# Editing a minibinder against an HK97 gp10 family phage protein

The target was an HK97 gp10 family phage protein from Negativicutes, possibly a single domain of it. Its binding site consisted of a strand and the helices around it.

Target sequence: MADFTIKGMEELNSDILEAAQHYPKEVEKHLKKTGDVLKKKAIEKSPDSGTNHKRKLSKSWKSEIEGMTVDSLEYQLRNTSPHYHLVERGHKMVTRKGRTIGFVQGRHFFEKACDEFESSDEVGQEMERFVTEIQRKIAHD

Starting 68-residue minibinder: VTDRDRDLARIRIPSRRRARRAARRKLRREKRERGLRLSRREEREAVEEIRDAILAGGIMFEYPRRPQ

The two are predicted to dock like this:
């Protein structure tokens, strides 16, 4: 049996990411799967307040993938509700003349979803799936 | 910069160079939020650790945060 050189996780991933330059469709799939983990968490954290509004916060998430090359591909997620920034960041309560009379604290629900996403096992599992798929494609080419 | 741009989360594939740049930004933010003072050696070590974590995770992720 041939001797093996064991690489660190970061070296393996860097080599895989360079090889992935030849597989833009697989990179796009990986970005979509990873980003949809974030989108799911964002939906779960969205405070809908039991309202009859047409545009509930949880139903206002829009995701896109932009770019054409592996280096330019980017998954983007935003909330399109006109109320998003008031709920996420908080707002001042003001009179019609502009006098501040109080402050409503932001919920920071998307920030919390992002923090959970960064540490989630699901992101790591998707990265392992992606690495395996690129290795498999290299073996067949 | 519009409110829409500040509310955007972005996920990209890292390179070694991009991962180091992102690691420096992340460390700068964490130092502000926690009031940390780090030696030059401690900063280099922290940047290297964050960069390695980004490469091991295999994605670069940027999302909106509260301004300080």
């Amino acid at each position: 049996m041939a001797d093996f050189t064991i690489k660190g996780m970061e070296e393996l991933n860097s080599d895989i990411l360079e090889a992935a330059q030849h597989y833009p469709k697989e990179v796009e799939k990986h970005l979509k799967k990873t980003g949809d983990v974030l989108k799911k968490k964002a939906i779960e954290k969205s405070p809908d307040s039991g309202t009859n509004h047409k545009r509930k916060l949880s139903k206002s998430w829009k995701s896109e993938i932009e770019g054409m090359t592996v280096d330019s591909l980017e998954y983007q997620l935003r909330n399109t509700s006109p109320h998003y920034h008031l709920v996420e960041r908080g707002h001042k309560m003001v009179t019609r003349k502009g006098r501040t009379i109080g402050f409503v604290q932001g919920r920071h629900f998307f920030e919390k979803a992002c923090d959970e996403f960064e540490s989630s096992d699901e992101v790591g599992q998707e990265m392992e799936r992606f690495v395996t798929e690129i290795q498999r494609k290299i073996a067949h080419d | 910069v519009t409110d829409r741009d500040r509310d955007l989360a972005r996920i990209r594939i890292p390179s070694r160079r991009r991962a180091r740049r992102a690691a420096r930004r992340k460390l700068r933010r964490e130092k502000r939020e926690r009031g940390l003072r780090l030696s030059r050696r401690e900063e280099r070590e922290a940047v290297e650790e964050i960069r390695d974590a980004i490469l091991a995770g295999g994605i670069m992720f940027e999302y909106p945060r509260r301004p300080q």

The binder's first strand paired with target Tyr75 and Leu77, while its second lay against the helix bearing target Phe117. All structures and outcomes here were computed predictions, with nothing measured experimentally. Each variant was made from the current lead, initially the starting design, and its edits were kept only where stated.

## L8D + F61W

Relative to the current lead, L8D + F61W weakened the predicted association. Binder Asp8 kept leucine's contact with target Arg78 but lost Gln76. Binder Trp61 gained a hydrogen bond to target Glu118 but lost Leu38 and Cys114, suggesting that the larger ring fitted poorly. Either edit could have been responsible.

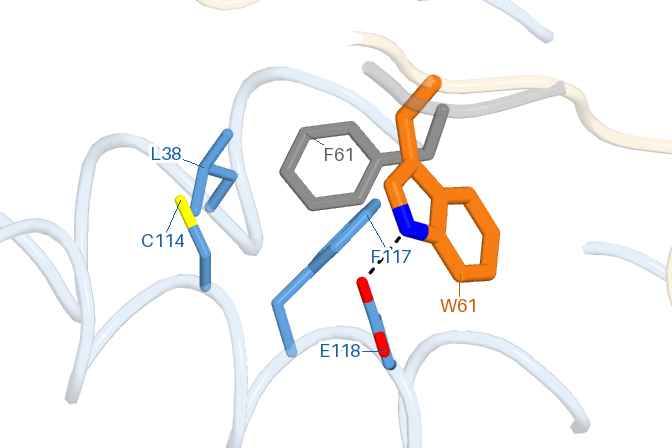
F61W beside target Leu38, Cys114, Phe117 and Glu118, with the old side chain gray, the new one orange and target residues blue. The close-ups each come from a single predicted structure, whose polar contacts are dashed; the text follows the consensus of the predictions, so the two can differ.

## R12H + R66P

With R12H + R66P, the binder was expected to bind less tightly. Binder Arg12 had rested against target Glu74, which histidine only grazed. Binder Pro66 lost arginine's contact with target His108 and its salt bridge to Glu111, and the binder shifted position.

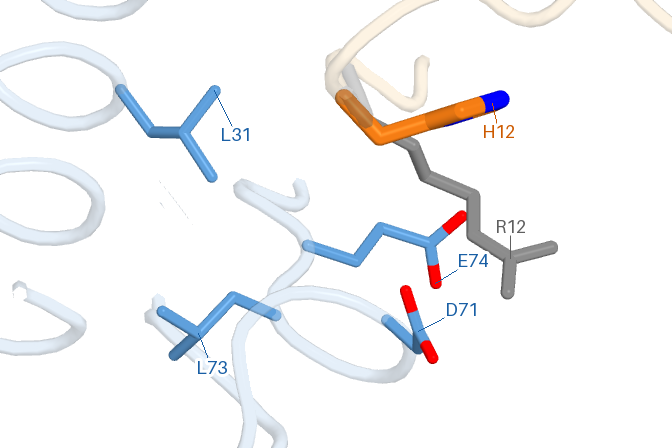
R12H near target Leu31, Asp71, Leu73 and Glu74.

## D7K + F61Y

When modeled, D7K + F61Y appeared to impair binding. The charge reversal at binder position 7 traded a salt bridge with target Arg89 for one with Glu74, and the binder moved. Binder Tyr61, like tryptophan, lost target Leu38 and Cys114, perhaps because its hydroxyl suited that nonpolar patch poorly.

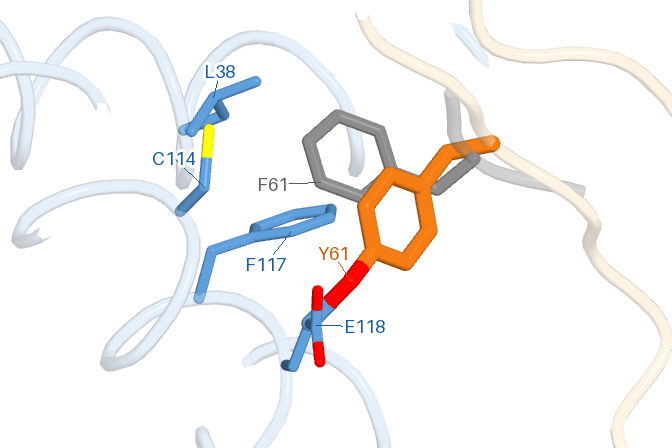
F61Y beside target Leu38, Cys114, Phe117 and Glu118.

## D7H + G57S

With D7H + G57S present, the binder's predicted hold stayed about the same. Binder His7 lay against target Gln76 instead of Tyr84 and Arg89, suggesting that aspartate's salt bridge was dispensable. Binder Ser57, like glycine, only brushed target Asn13.

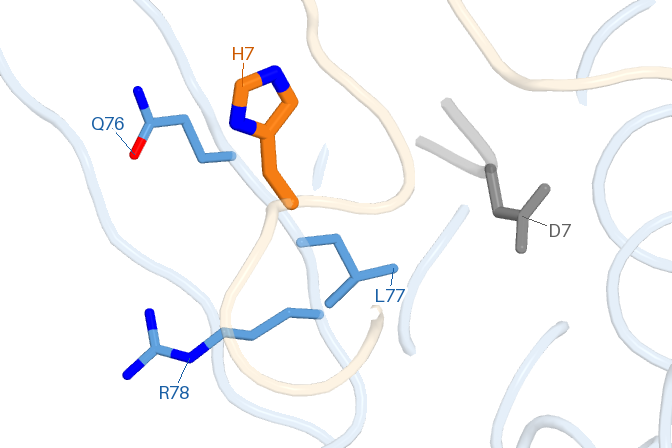
D7H near target Gln76, Leu77 and Arg78, with the old binder laid onto the new pose.

## I11T + R16Y

Introducing I11T + R16Y was predicted to weaken binding greatly. Binder Ile11 had nestled against target Thr34, Tyr75 and Phe117, and binder Arg16 had paired with target Glu18. The variant could not be placed reliably, so a penalty for putting polar threonine in a largely nonpolar site was only an inference.

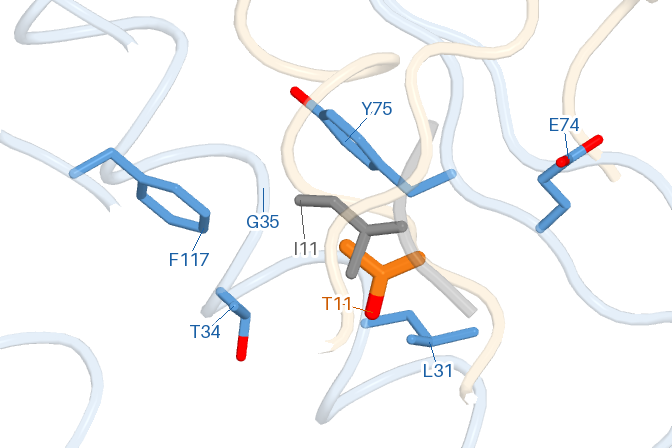
I11T laid onto the earlier design's pose, near target Thr34, Tyr75 and Phe117.

## G57T + I59A

With G57T + I59A, computed affinity stayed about where it was. Binder Thr57 made only glancing contact, and Ala59 gave up isoleucine's packing against target Thr34 and Phe117. That packing apparently mattered little.

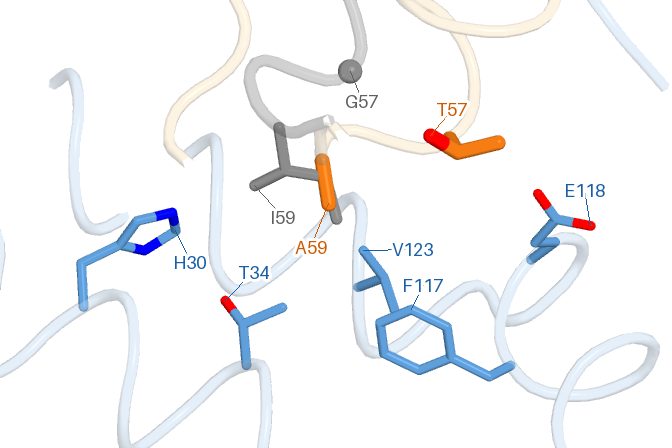
G57T + I59A near target Thr34, Phe117 and Val123.

## L8E + R66P

Compared with the current lead, L8E + R66P hardly altered the predicted association. Binder Glu8, longer than the earlier aspartate, retained both target Gln76 and Arg78. Binder Pro66 touched target His108 and Glu111 without a salt bridge. This tolerance hinted that R12H had contributed to the setback with R12H + R66P.

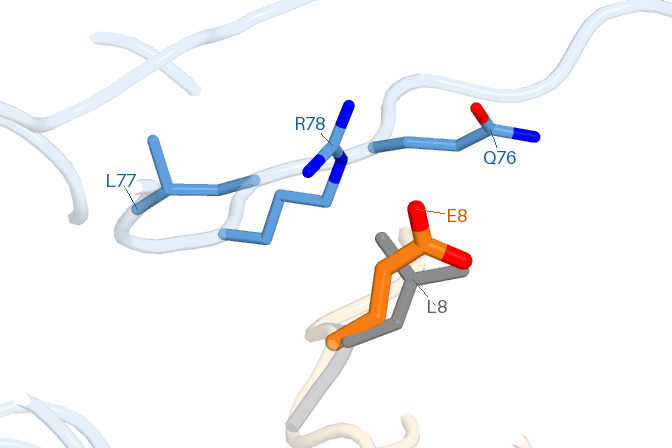
L8E beside target Gln76, Leu77 and Arg78.

## I11V + K26R

With I11V + K26R, the binder was expected to bind about as tightly. Binder Val11 lost target Thr34 and Phe117 but preserved the backbone pairing and packing with Tyr75. Valine resembles threonine in shape, so nonpolar character may have been what counted. Binder position 26 made no lasting contact before or after.

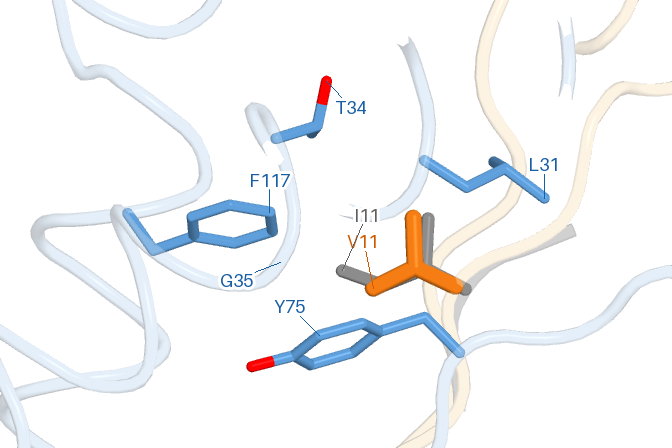
I11V near target Thr34, Tyr75 and Phe117.

## D7I + I13Y

In the model, D7I + I13Y appeared to leave binding largely unaffected. Binder Ile7 left target Tyr84 and Arg89 for Gln76 and Arg78. Binder Tyr13 kept target Leu17 and Val27, lost Leu31 and reached Ala20, Val70 and Phe130. The binder shifted, and gains may have offset losses.

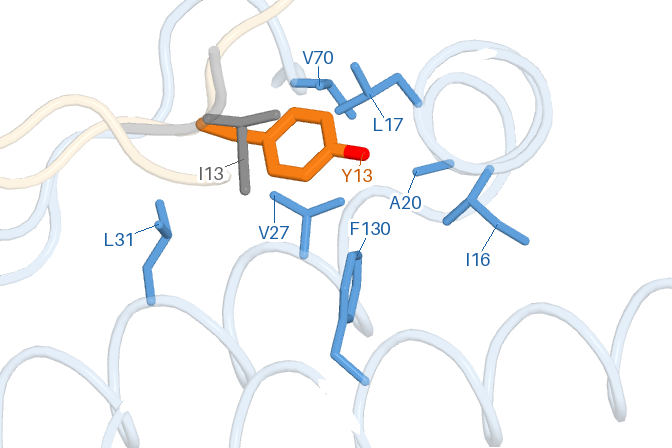
I13Y among target Leu17, Ala20, Val27, Leu31, Val70 and Phe130.

## I11Y + A56S

With I11Y + A56S in place, the predicted hold loosened sharply. No dependable binding arrangement emerged. Tyrosine may have been too bulky for binder Ile11's place beside target Tyr75 and Phe117. However, binder Ala56, whose backbone had hydrogen-bonded to target Asn13, changed too.

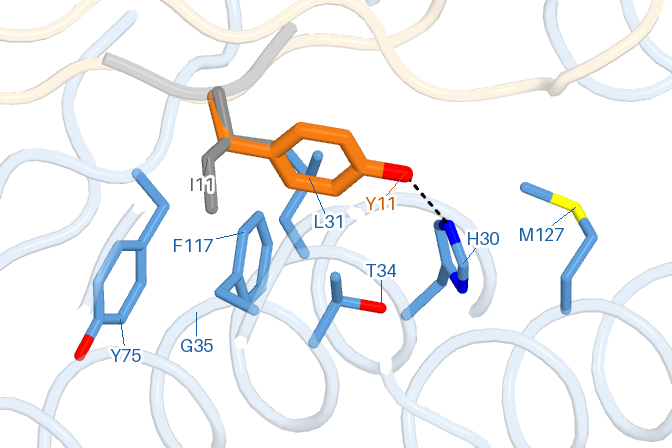
I11Y near target Leu31, Thr34, Tyr75 and Phe117.

## A9M + F61H

Once A9M + F61H was introduced, predicted binding weakened. Binder Met9 retained alanine's contacts with target Leu77 and Phe110 and added Leu38. Binder His61, smaller and more polar than phenylalanine, lost target Leu38 and Cys114. That recurring loss made position 61 the likelier cause.

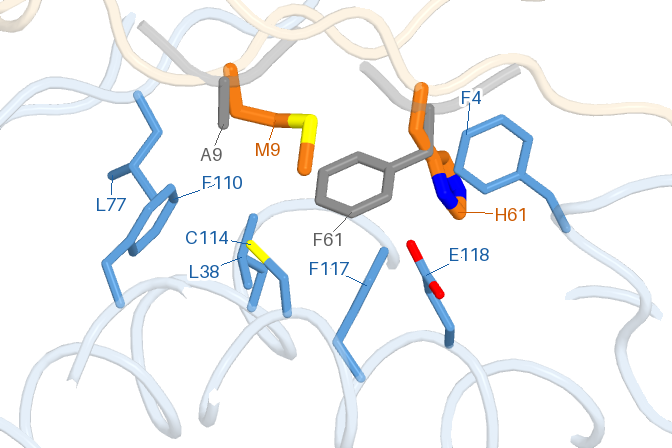
A9M + F61H near target Leu38, Leu77, Phe110, Cys114 and Phe117.

## I13Y + R66P

With I13Y + R66P, modeled affinity remained roughly level. Binder Tyr13 kept isoleucine's partners and added hydrogen bonds to target His30 and the Val27 backbone. Binder Pro66 left target His108 and Glu111 for Arg89. The added hydrogen bonds brought no evident net gain.

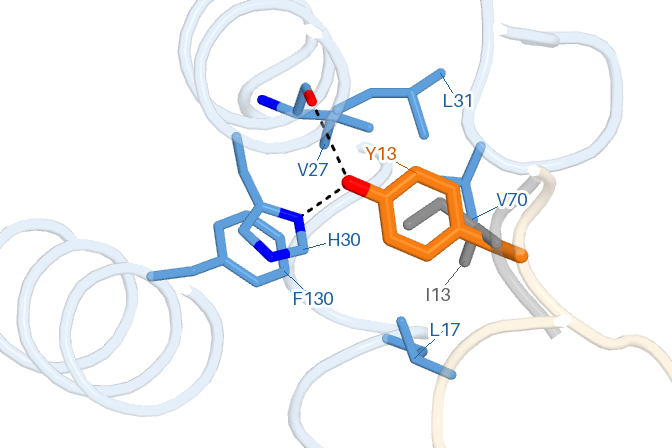
I13Y among target Leu17, Val27, His30, Leu31 and Val70.

## L8I + G57S

Relative to the current lead, L8I + G57S strengthened the predicted association, and both edits were kept. Binder Ile8 still lay against target Gln76 and Arg78, and binder Ser57 still skimmed target Asn13 and Met127. These contacts did not explain the gain, though isoleucine's preference for extended backbones may have helped beside the strand.

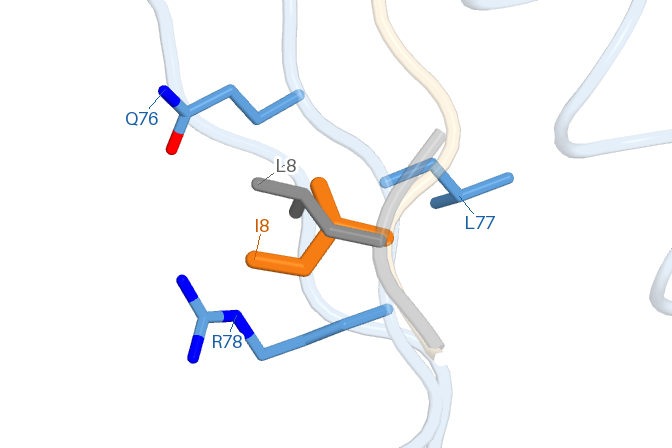
L8I beside target Gln76, Leu77 and Arg78.

## P14A + D52L

With P14A + D52L, the binder was expected to bind more tightly, and this variant became the current lead. Binder Asp52 had sat against the similarly negative target Glu10. Leucine removed that charge and also reached target Ile6, while binder Arg51 gained a salt bridge to target Glu10. Binder Ala14 lost most of proline's contact with target Leu17. Relief of repulsion was a plausible cause, though neither edit was tested alone.

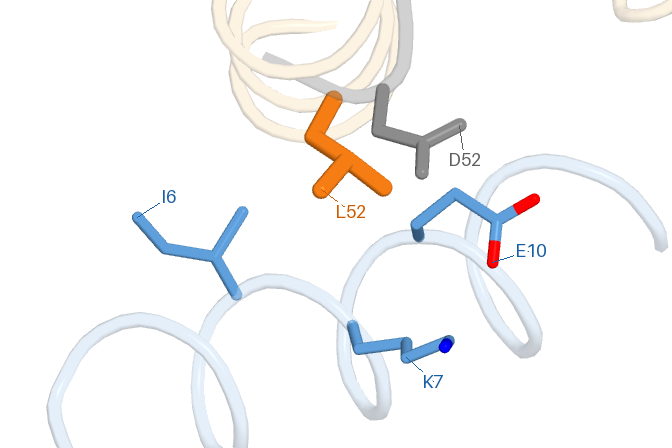
D52L beside target Ile6, Lys7 and Glu10.

## L55F + R65K

As modeled, L55F + R65K appeared to impair binding severely. Binder Phe55 reached target Ser14 and Leu17 but lost the backbone hydrogen bond to Asn13. Binder Lys65, though still positive, lost arginine's salt bridges to target Asp115 and Glu118, perhaps for lack of its reach and forked tip. Either loss could have mattered.

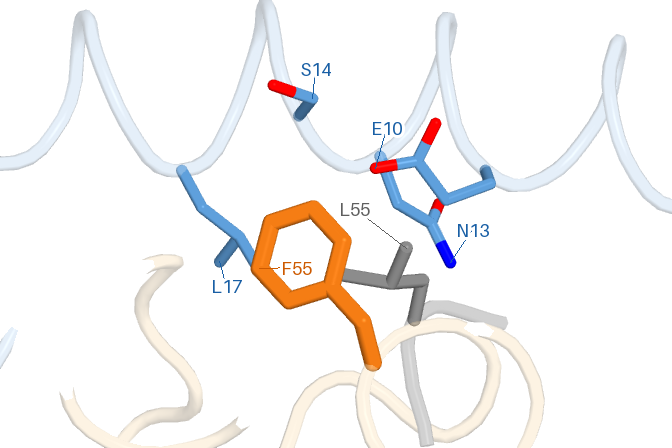
L55F near target Glu10, Asn13, Ser14 and Leu17.

## D7N + A53E

With D7N + A53E present, the predicted hold barely changed. Neutral binder Asn7 lay against target Tyr84 and His85, without aspartate's hydrogen bond to Tyr84 or salt bridge to Arg89. Binder position 53 formed no persistent contact in either design.

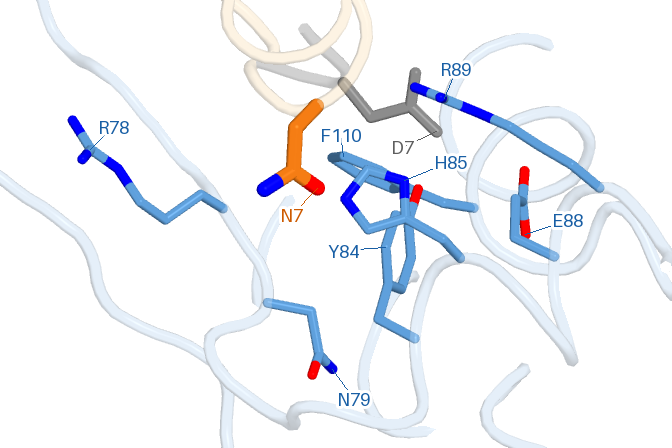
D7N near target Tyr84, His85, Arg89 and Phe110.

## K31A + E33R

Introducing K31A + E33R improved predicted binding, and both edits were carried forward. Both lay in the binder's first helix, without steady target contact before or after. The contacts offered no explanation; an effect on helix stability or overall charge was possible.

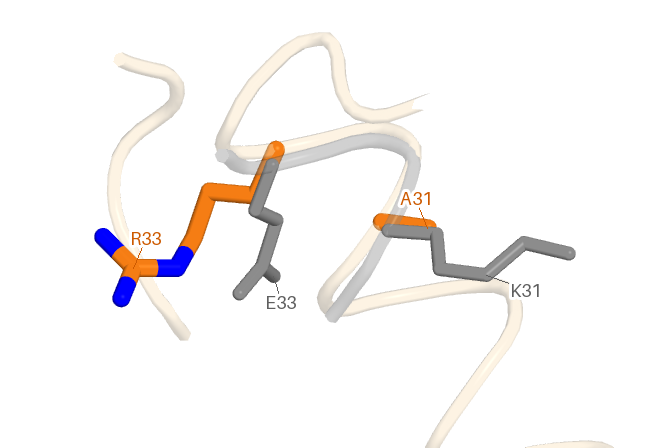
K31A + E33R, with no target residue close enough to be drawn.

## R65P + R66E

With R65P + R66E, predicted affinity fell. In the binder's tail, Arg65 had formed a salt bridge with target Asp115, and Arg66 with target Glu111. Neither replacement maintained contact, consistent with this acidic surface favoring positive partners.

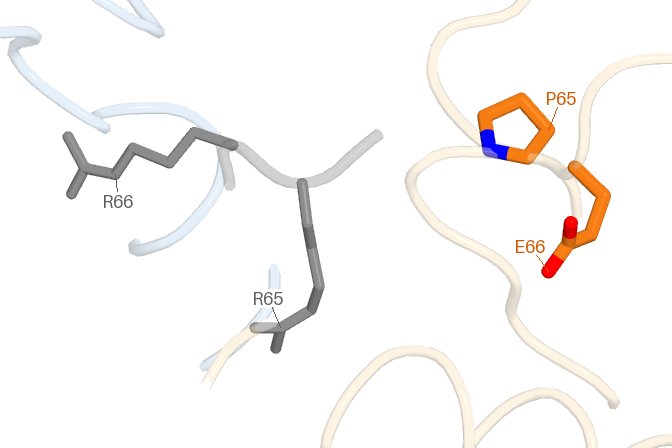
R65P + R66E, with the old binder laid onto the new pose and no target residue close enough to be drawn.

## The design with L8I + P14A + K31A + E33R + D52L + G57S

The best design overall carried these edits and was predicted to bind far better than the starting design.

Final sequence: VTDRDRDIARIRIASRRRARRAARRKLRREARRRGLRLSRREEREAVEEIRLAILASGIMFEYPRRPQ

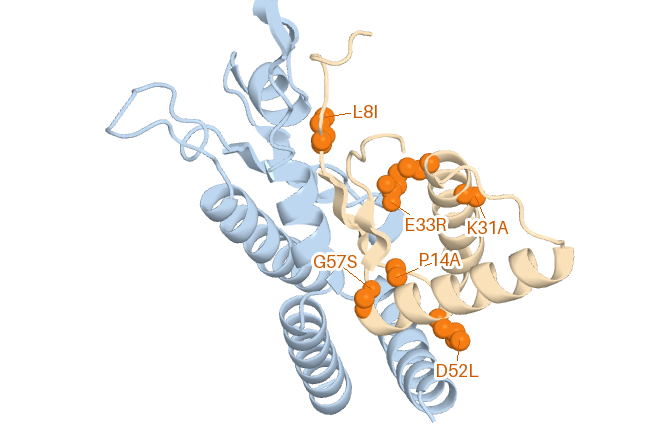
The whole final complex, with the target pale blue, the binder pale orange and side chains that differ from the start as orange spheres.

## What the predictions favored

Because edits came in pairs, preferences at single positions remained inferences. The predictions favored a nonpolar core built on backbone pairing of binder Ala9 and Ile11 with target Leu77 and Tyr75. Isoleucine or valine suited binder position 11, and phenylalanine suited position 61, against target Leu38, Cys114 and Phe117. Binder position 13 accepted isoleucine or tyrosine, and positions 7 and 59 tolerated some change.

Around that core, they favored binder Ile8, uncharged Leu52 beside target Glu10, Leu55 with its backbone bond to target Asn13, and Arg65 facing target Asp115. They disfavored variants with threonine or tyrosine at binder position 11, other aromatic rings at 61, histidine at 12, phenylalanine at 55 combined with lysine at 65, or a tail stripped of both arginines.